# Fitting a helical minibinder to the loops of an immunity protein 35 domain

A site made mostly of loops poses an awkward chemical problem. Its exposed backbone groups and hydroxyls give up water when a binder arrives and need new partners, while the proline and leucine side chains among them call for nonpolar cover. The target here, an immunity protein 35 domain-containing protein from Hyphomicrobiales, presented such a site to a 93-residue minibinder. All structures and binding outcomes below came from prediction, and none was measured.

Target sequence, possibly one domain of the protein: MDVHNAAEAETIFRTKFLSTLKHDFVVLETQEHDFGWVFLYTTRRYVETKDPSTLVPGSGPVVVLRNGDVVPLTTSAPPDMAIAAFEADWRKAQGR

Starting binder: MSKEEKVLEAIEYFLEVLKNSFKDHEEDFKEFIEELEEILEEYEKDPGSKKILKRFKKLARKIIRKLKKYAPNLGPQQQLVILAAIEKYEELQ

In the starting model, the binder's helix 1 rested Tyr13, Glu16 and Val17 against the target's Pro57. The binder's Asn20, Ser21, Asp24 and Leu74 met the target's loop at Thr74 to Ser76. Helix 4 ran from Gln77, near the target's Thr42, past Leu55 and Pro52, to Glu87, near the target's Asp51.

Each variant was made from, and compared with, the best design so far, called the incumbent. Changes always refer to binder residues.

## 1. Y13K+Q77M+K88M

Y13K+Q77M+K88M was computed to be strongly unfavorable. The binder could no longer be placed reliably, so only the old contacts were informative. Its Tyr13 had hydrogen-bonded to the backbone of the target's Leu55, and its Gln77 to the target's Thr42 and the backbone of Tyr41 and Ser59. Methionine could hardly reproduce the glutamine's bonds, but the blame could not be assigned to one change. The binder's Lys88 had only grazed the target's Ser53.

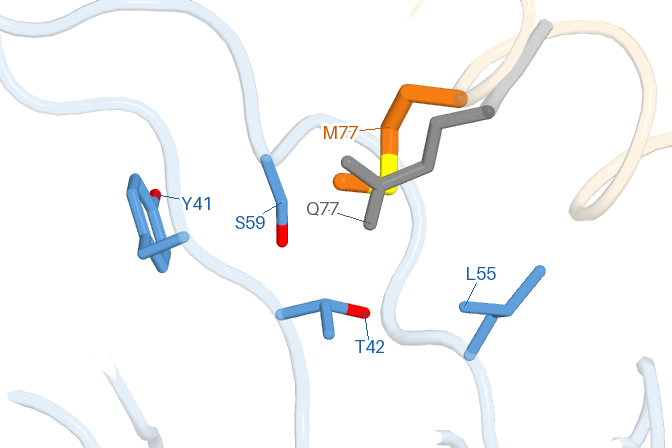
Q77M laid onto the earlier design's pose, with the old side chain gray, the new one orange, and the target's Tyr41, Thr42, Leu55 and Ser59 blue. Only one of the repeated predictions is pictured each time, with dashes for its possible hydrogen bonds; the description keeps to bonds found in a majority of the models.

## 2. V17T+N20I+Q77H

With V17T+N20I+Q77H, the modelled interaction got much weaker, and no dependable complex emerged. On helix 1, threonine put a hydroxyl where Val17 had offered only hydrocarbon to the target's Pro57. The binder's Asn20 had bonded to the target's Thr75 through its backbone, which isoleucine could in principle also do. Histidine replaced the well-connected amide of the binder's Gln77. Their separate effects were unresolved.

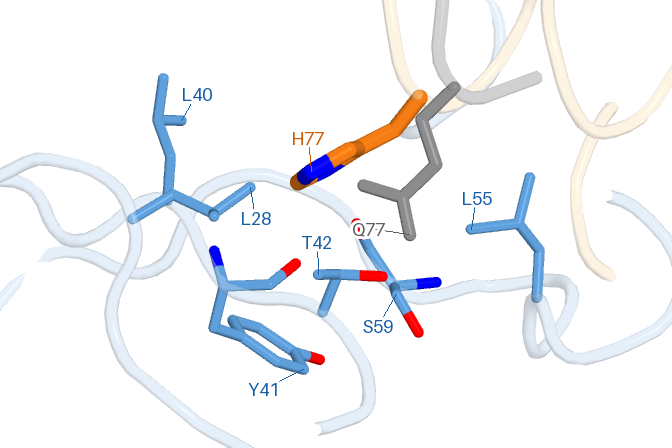
Q77H beside the target's Tyr41, Thr42, Leu55 and Ser59.

## 3. Q77H+Q78N+E87K

Q77H+Q78N+E87K was computed to be about neutral, and the incumbent stayed. All the changes lay on helix 4. His77 gave up the glutamine's partners for hydrogen bonds to the target's backbone at Val56 and Gly58, and leaned on Pro57, Ser59 and Thr75. The binder's Asn78 added a hydrogen bond to the target's Thr75, and Lys87 turned a like-charge approach to the target's Asp51 into a salt bridge.

These gains may have offset the lost glutamine bonds. Histidine was evidently tolerable at position 77 in this company, so it need not have caused the loss in variant 2.

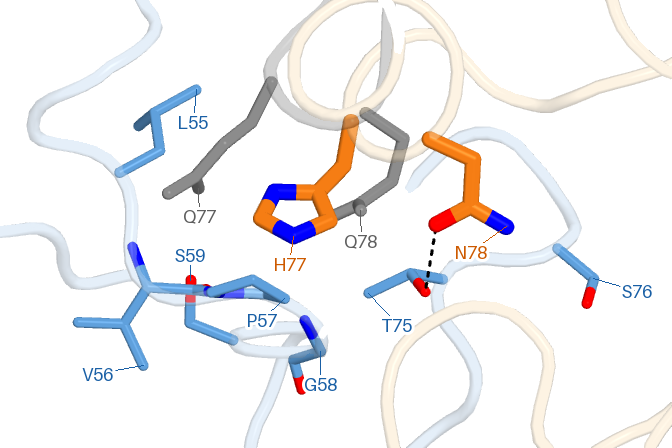
Q77H and Q78N with the target's Val56, Pro57, Gly58, Ser59 and Thr75.

## 4. N20M+Q78R+L80F

The modelled interaction weakened sharply under N20M+Q78R+L80F, leaving the binder's position uncertain. Its Leu80 had nestled against the target's Tyr46, Pro52 and Leu55, and its Gln78 against Thr75. Phenylalanine and arginine both added bulk to this face of helix 4, so crowding was plausible, although the methionine on helix 1 could also have contributed.

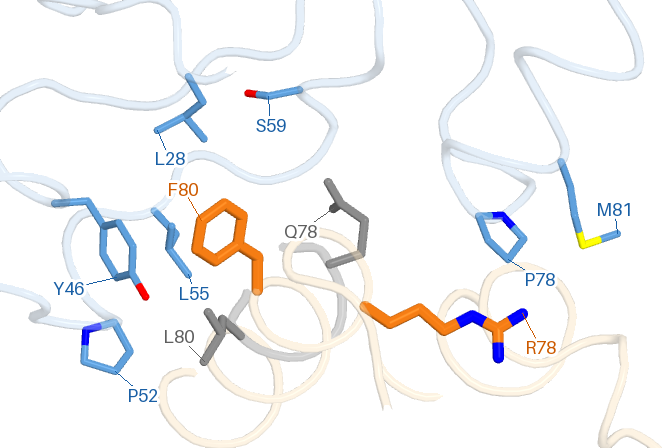
L80F and Q78R near the target's Tyr46, Pro52, Leu55 and Ser59.

## 5. Y13H+F22Y+K88R

For Y13H+F22Y+K88R, the computed effect was heavily unfavorable, with no trustworthy binding geometry. Histidine lacked the reach of the binder's Tyr13, which had bonded to the target's Leu55 backbone and covered Pro57. The binder's Phe22 and Lys88 had been marginal to the interface, lying near the target's Ser76 and Ser53 respectively. That made position 13 the natural suspect, without isolating it.

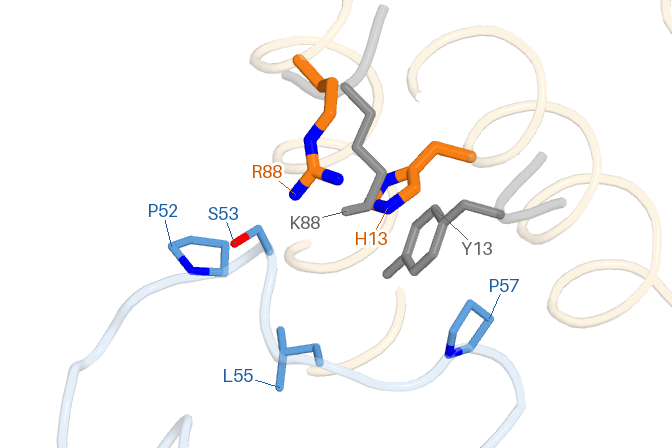
Y13H and K88R with the target's Pro52, Ser53, Leu55 and Pro57.

## 6. V81Y

V81Y alone made the modelled interaction far weaker. The binder's Val81, in the middle of the contact face of helix 4, had fitted against the target's Leu55 and Pro57. No credible complex was obtained with tyrosine, whose large ring probably could not fit where a compact valine had sat.

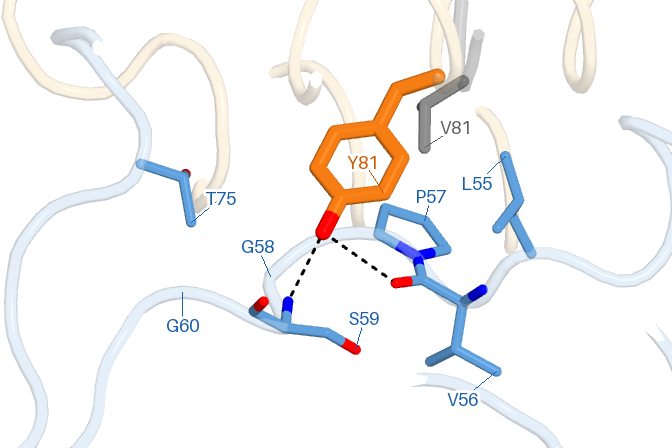
V81Y beside the target's Leu55, Val56, Pro57 and Gly58.

## 7. Q77R

Q77R was computed to be very unfavorable, and the docking became unreliable. The amide of the binder's Gln77 could both donate and accept hydrogen bonds among the target's Thr42 and the backbone of Tyr41 and Ser59. Arginine is longer, charged and only a donor. The result suggested a confined polar niche, which would fit with the compact histidine finding an alternative arrangement in variant 3.

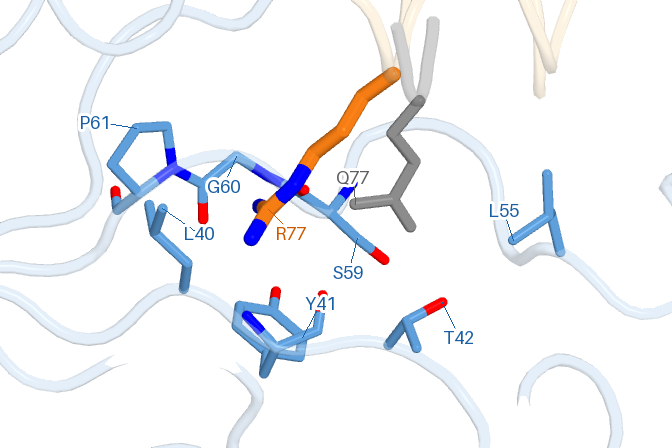
Q77R laid onto the earlier design's pose, among the target's Tyr41, Thr42, Leu55 and Ser59.

## 8. A84G

After A84G, the modelled interaction was much weaker and had no well-defined geometry. The methyl group of the binder's Ala84 had touched the ring of the target's Pro52. Glycine removed that group and is also a poor helix former, so lost packing, a looser helix 4, or both could have been responsible.

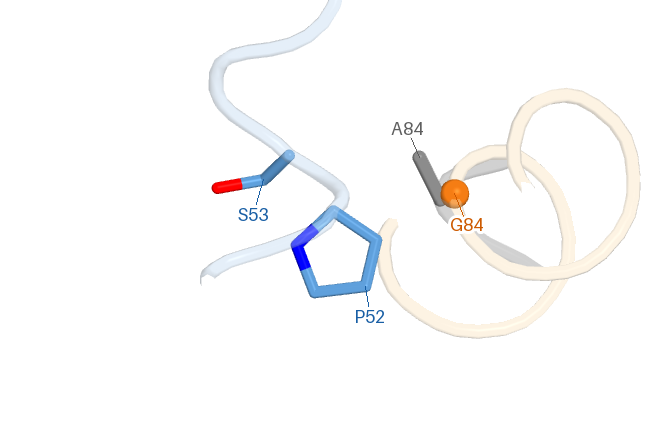
A84G laid onto the earlier design's pose, next to the target's Pro52 and Ser53.

## 9. Y13M

The single change Y13M was computed to be highly unfavorable, again without a convincing placement. Methionine kept hydrophobic bulk on helix 1 but had neither a ring to lay against the target's Pro57 nor a hydroxyl for the Leu55 backbone. In the starting design, at least, hydrophobicity alone seemed insufficient at this position.

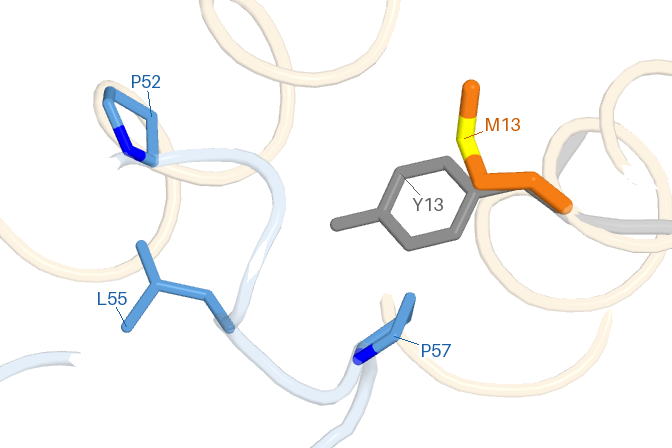
Y13M laid onto the earlier design's pose, near the target's Pro52, Leu55 and Pro57.

## 10. Q78E

Q78E made the modelled interaction stronger, and this variant became the incumbent. The binder's Glu78 kept the glutamine's contact with the target's Thr75 and added a hydrogen bond to the backbone of Gly58. A carboxylate is a good acceptor for an exposed loop NH, and glutamate supplied one with almost no change in size. This apparently outweighed the loss of the neighboring Gln77's bond to the target's Tyr41 backbone.

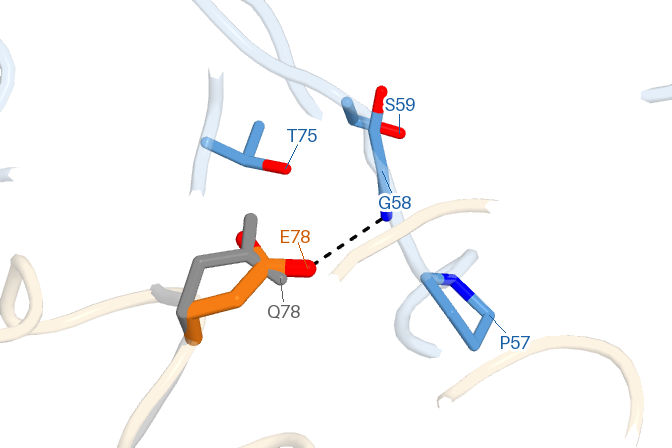
Q78E with the target's Pro57, Gly58, Ser59 and Thr75.

## 11. N20E+P76K+Q93N

Added to Q78E, N20E+P76K+Q93N was computed to be favorable, and all three changes were carried forward. In the incumbent, the binder's Asn20 had only skimmed the target's Pro57, Gly58 and Thr75, whereas the longer Glu20 settled against Pro57. Binder positions 76, on helix 4, and 93, at the chain's end, had no lasting target contact before or after. The added packing was the visible difference, but replacing a proline could also have acted through the binder's backbone.

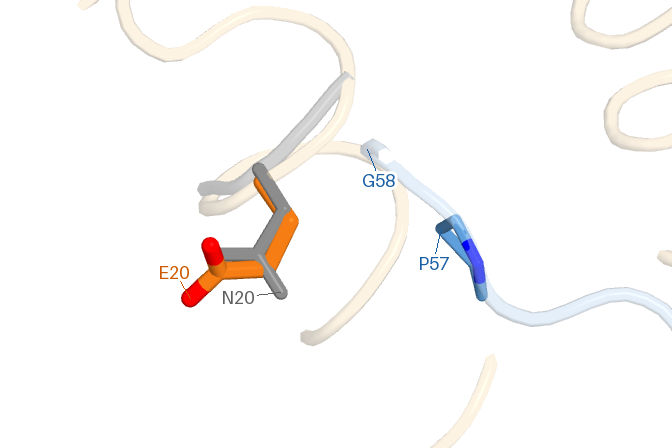
N20E beside the target's Pro57 and Gly58.

## 12. D24N+L80V+V81I

D24N+L80V+V81I left the modelled interaction far weaker. In the binder's loop, Asn24 kept the hydrogen bond to the target's Thr74 but lost the aspartate's bond to Ser76. On helix 4, Val80 still met the target's Pro52 and Leu55 and also touched Tyr46, while Ile81 retained Leu55 and Pro57. Elsewhere, the binder's Tyr13 lost its bond to the target's Leu55, and the Ser21 backbone gained one to the target's Ser76.

Reshaping the aliphatic pair may have shifted the fit, but these modest contact differences did not account for so large a loss.

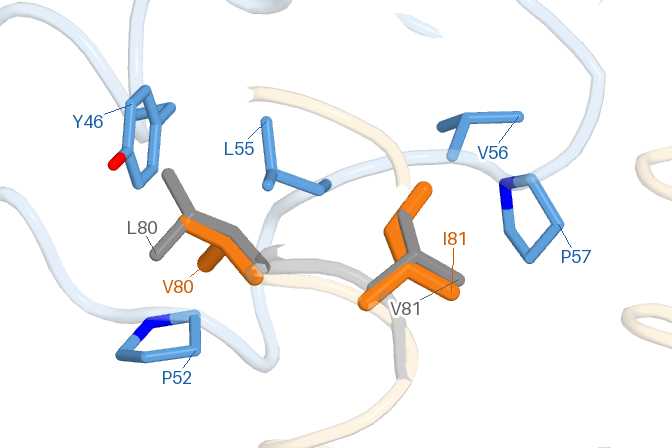
L80V and V81I against the target's Tyr46, Pro52, Leu55 and Pro57.

## 13. Y13K

Y13K left the modelled interaction essentially unchanged and was not kept. Lysine barely reached the target's Leu55 and Pro57, giving up the tyrosine's hydrogen bond and packing. The binder's Ser21 also lost its bond to the target's Gly58 backbone.

The contacts did not explain this tolerance, which contrasted with the losses in variants 1, 5 and 9. Perhaps the changes adopted since then, including Glu78 and Glu20, had made the binder less dependent on Tyr13.

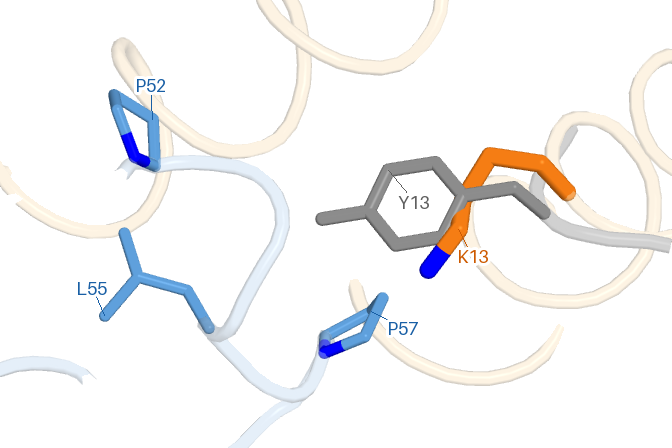
Y13K near the target's Pro52, Leu55 and Pro57.

## 14. V17K+L74Y+Q77R

The combination V17K+L74Y+Q77R was computed to be severely unfavorable, and no reliable complex formed. It put a charge where the binder's Val17 had covered the target's Pro57, and a larger ring where the binder's Leu74 had met the target's Ser76. It also repeated Q77R, which had been enough on its own to disrupt the starting model. The other changes therefore could not be judged.

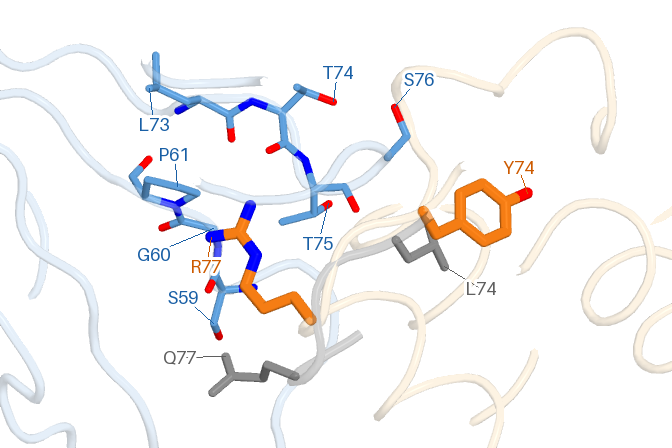
Q77R and L74Y laid onto the earlier design's pose, with the target's Ser59, Thr74, Thr75 and Ser76.

## 15. F22L

With F22L, the modelled interaction got weaker. Both phenylalanine and leucine at this helix 1 position only brushed the target's Ser76, and the binder's Ser21 and Asp24 actually gained contacts with that serine. The interface thus offered no clear explanation. The aromatic ring may have supported the binder's own packing near the end of the helix.

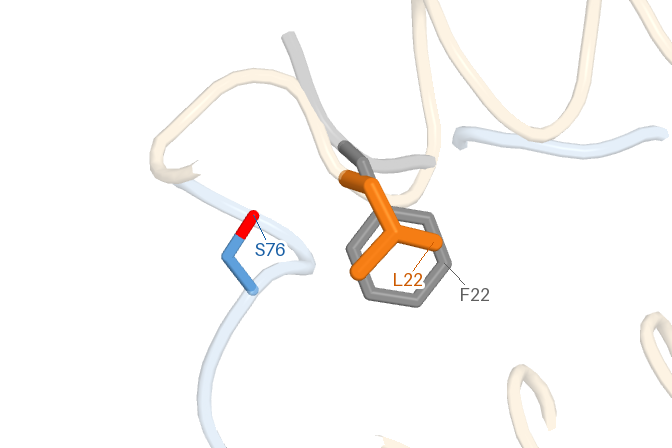
F22L next to the target's Ser76.

## 16. D46N

D46N was computed to be roughly neutral, so the incumbent stood. Neither aspartate nor asparagine in this binder loop made sustained contact with the target. Removing a charge away from the site seemed to matter little.

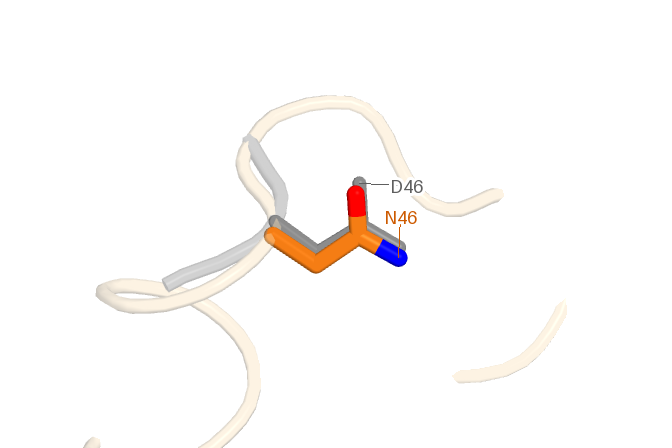
D46N, with no target residue close enough to be drawn.

## 17. R65K

The modelled interaction held about level with R65K, which was not adopted. This position on the binder's helix 3 stayed out of steady contact with the target, and lysine preserved the positive charge, consistent with the lack of effect.

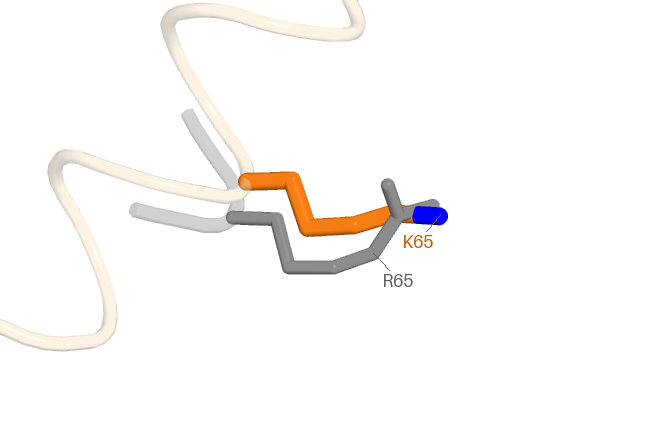
R65K, with no target residue near enough to appear.

## 18. D24L+V81A+A84M

Under D24L+V81A+A84M, the modelled interaction became much weaker, and the binder had no dependable position. Leucine could not make the hydrogen bonds that the binder's Asp24 had formed with the target's Thr74 and Ser76. Alanine at 81 offered less surface to the target's Leu55 and Pro57, while methionine at 84 added length where a methyl had sufficed to reach Pro52. Any of these could have contributed.

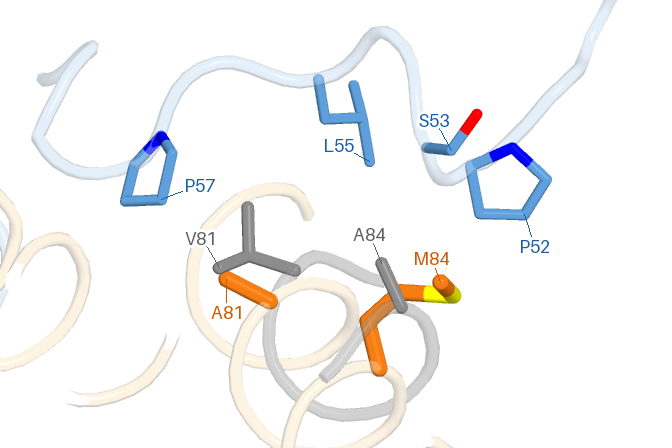
A84M and V81A with the target's Pro52, Ser53, Leu55 and Pro57.

## 19. F14L+E42D+E87M

F14L+E42D+E87M was computed to be favorable and replaced the incumbent. The binder's Glu87 had held a negative charge close to the target's Asp51. Met87 removed that charge while only lightly touching Asp51 and Pro52, and the neighboring Lys88 came to rest on the target's Ser53. Binder positions 14 and 42, on helices 1 and 2, made no persistent target contact in either form.

Relief of repulsion was a reasonable reading, though no variant isolated it. Lys87 had also removed the acid in variant 3, without net gain, but there it came with changes at 77 and 78.

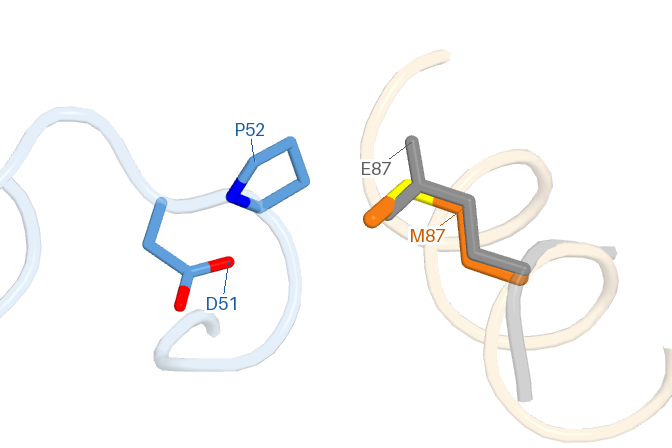
E87M beside the target's Asp51 and Pro52.

## The resulting design

Variant 19 was the best overall, carrying F14L+N20E+E42D+P76K+Q78E+E87M+Q93N. Its modelled interaction was far stronger than that of the starting design, and its interface was predicted with confidence.

Final binder: MSKEEKVLEAIEYLLEVLKESFKDHEEDFKEFIEELEEILEDYEKDPGSKKILKRFKKLARKIIRKLKKYAPNLGKQEQLVILAAIMKYEELN

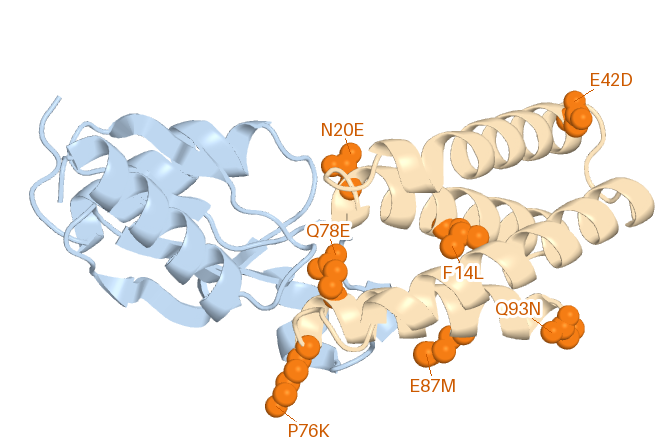
The whole final complex, with the target pale blue, the binder pale orange, and the side chains that differ from the start as orange spheres.

## What the target wants

The predictions favored close, modestly sized nonpolar contacts over the target's Pro52, Leu55 and Pro57, supplied by the binder's Leu80, Val81 and Ala84. Tyrosine at 81 and glycine at 84 were each strongly unfavorable alone, and no variant altering any of these three residues held up. The binder's Tyr13, Glu16, Val17 and Glu20 completed the cover of Pro57. Tyr13 also bonded to the target's Leu55 backbone, and appeared more important in the starting design than later.

For the polar part of the site, the predictions favored well-placed hydrogen bonding. Binder position 77 suited glutamine, which reached the target's Thr42 and Ser59 backbone, and it tolerated histidine in one combination. Glutamate at 78, bonded to the target's Gly58 backbone, gave the only gain traceable to a single change. The binder's Ser21, Asp24 and His25 served the target's Thr75, Thr74 and Ser76 respectively, with the binder's Leu74 alongside.

The computed results argued against arginine at binder position 77, against major size changes on the nonpolar face of helix 4, and against trading Phe22 for leucine despite its slight target contact. More tentatively, they favored keeping acidic side chains away from the target's Asp51.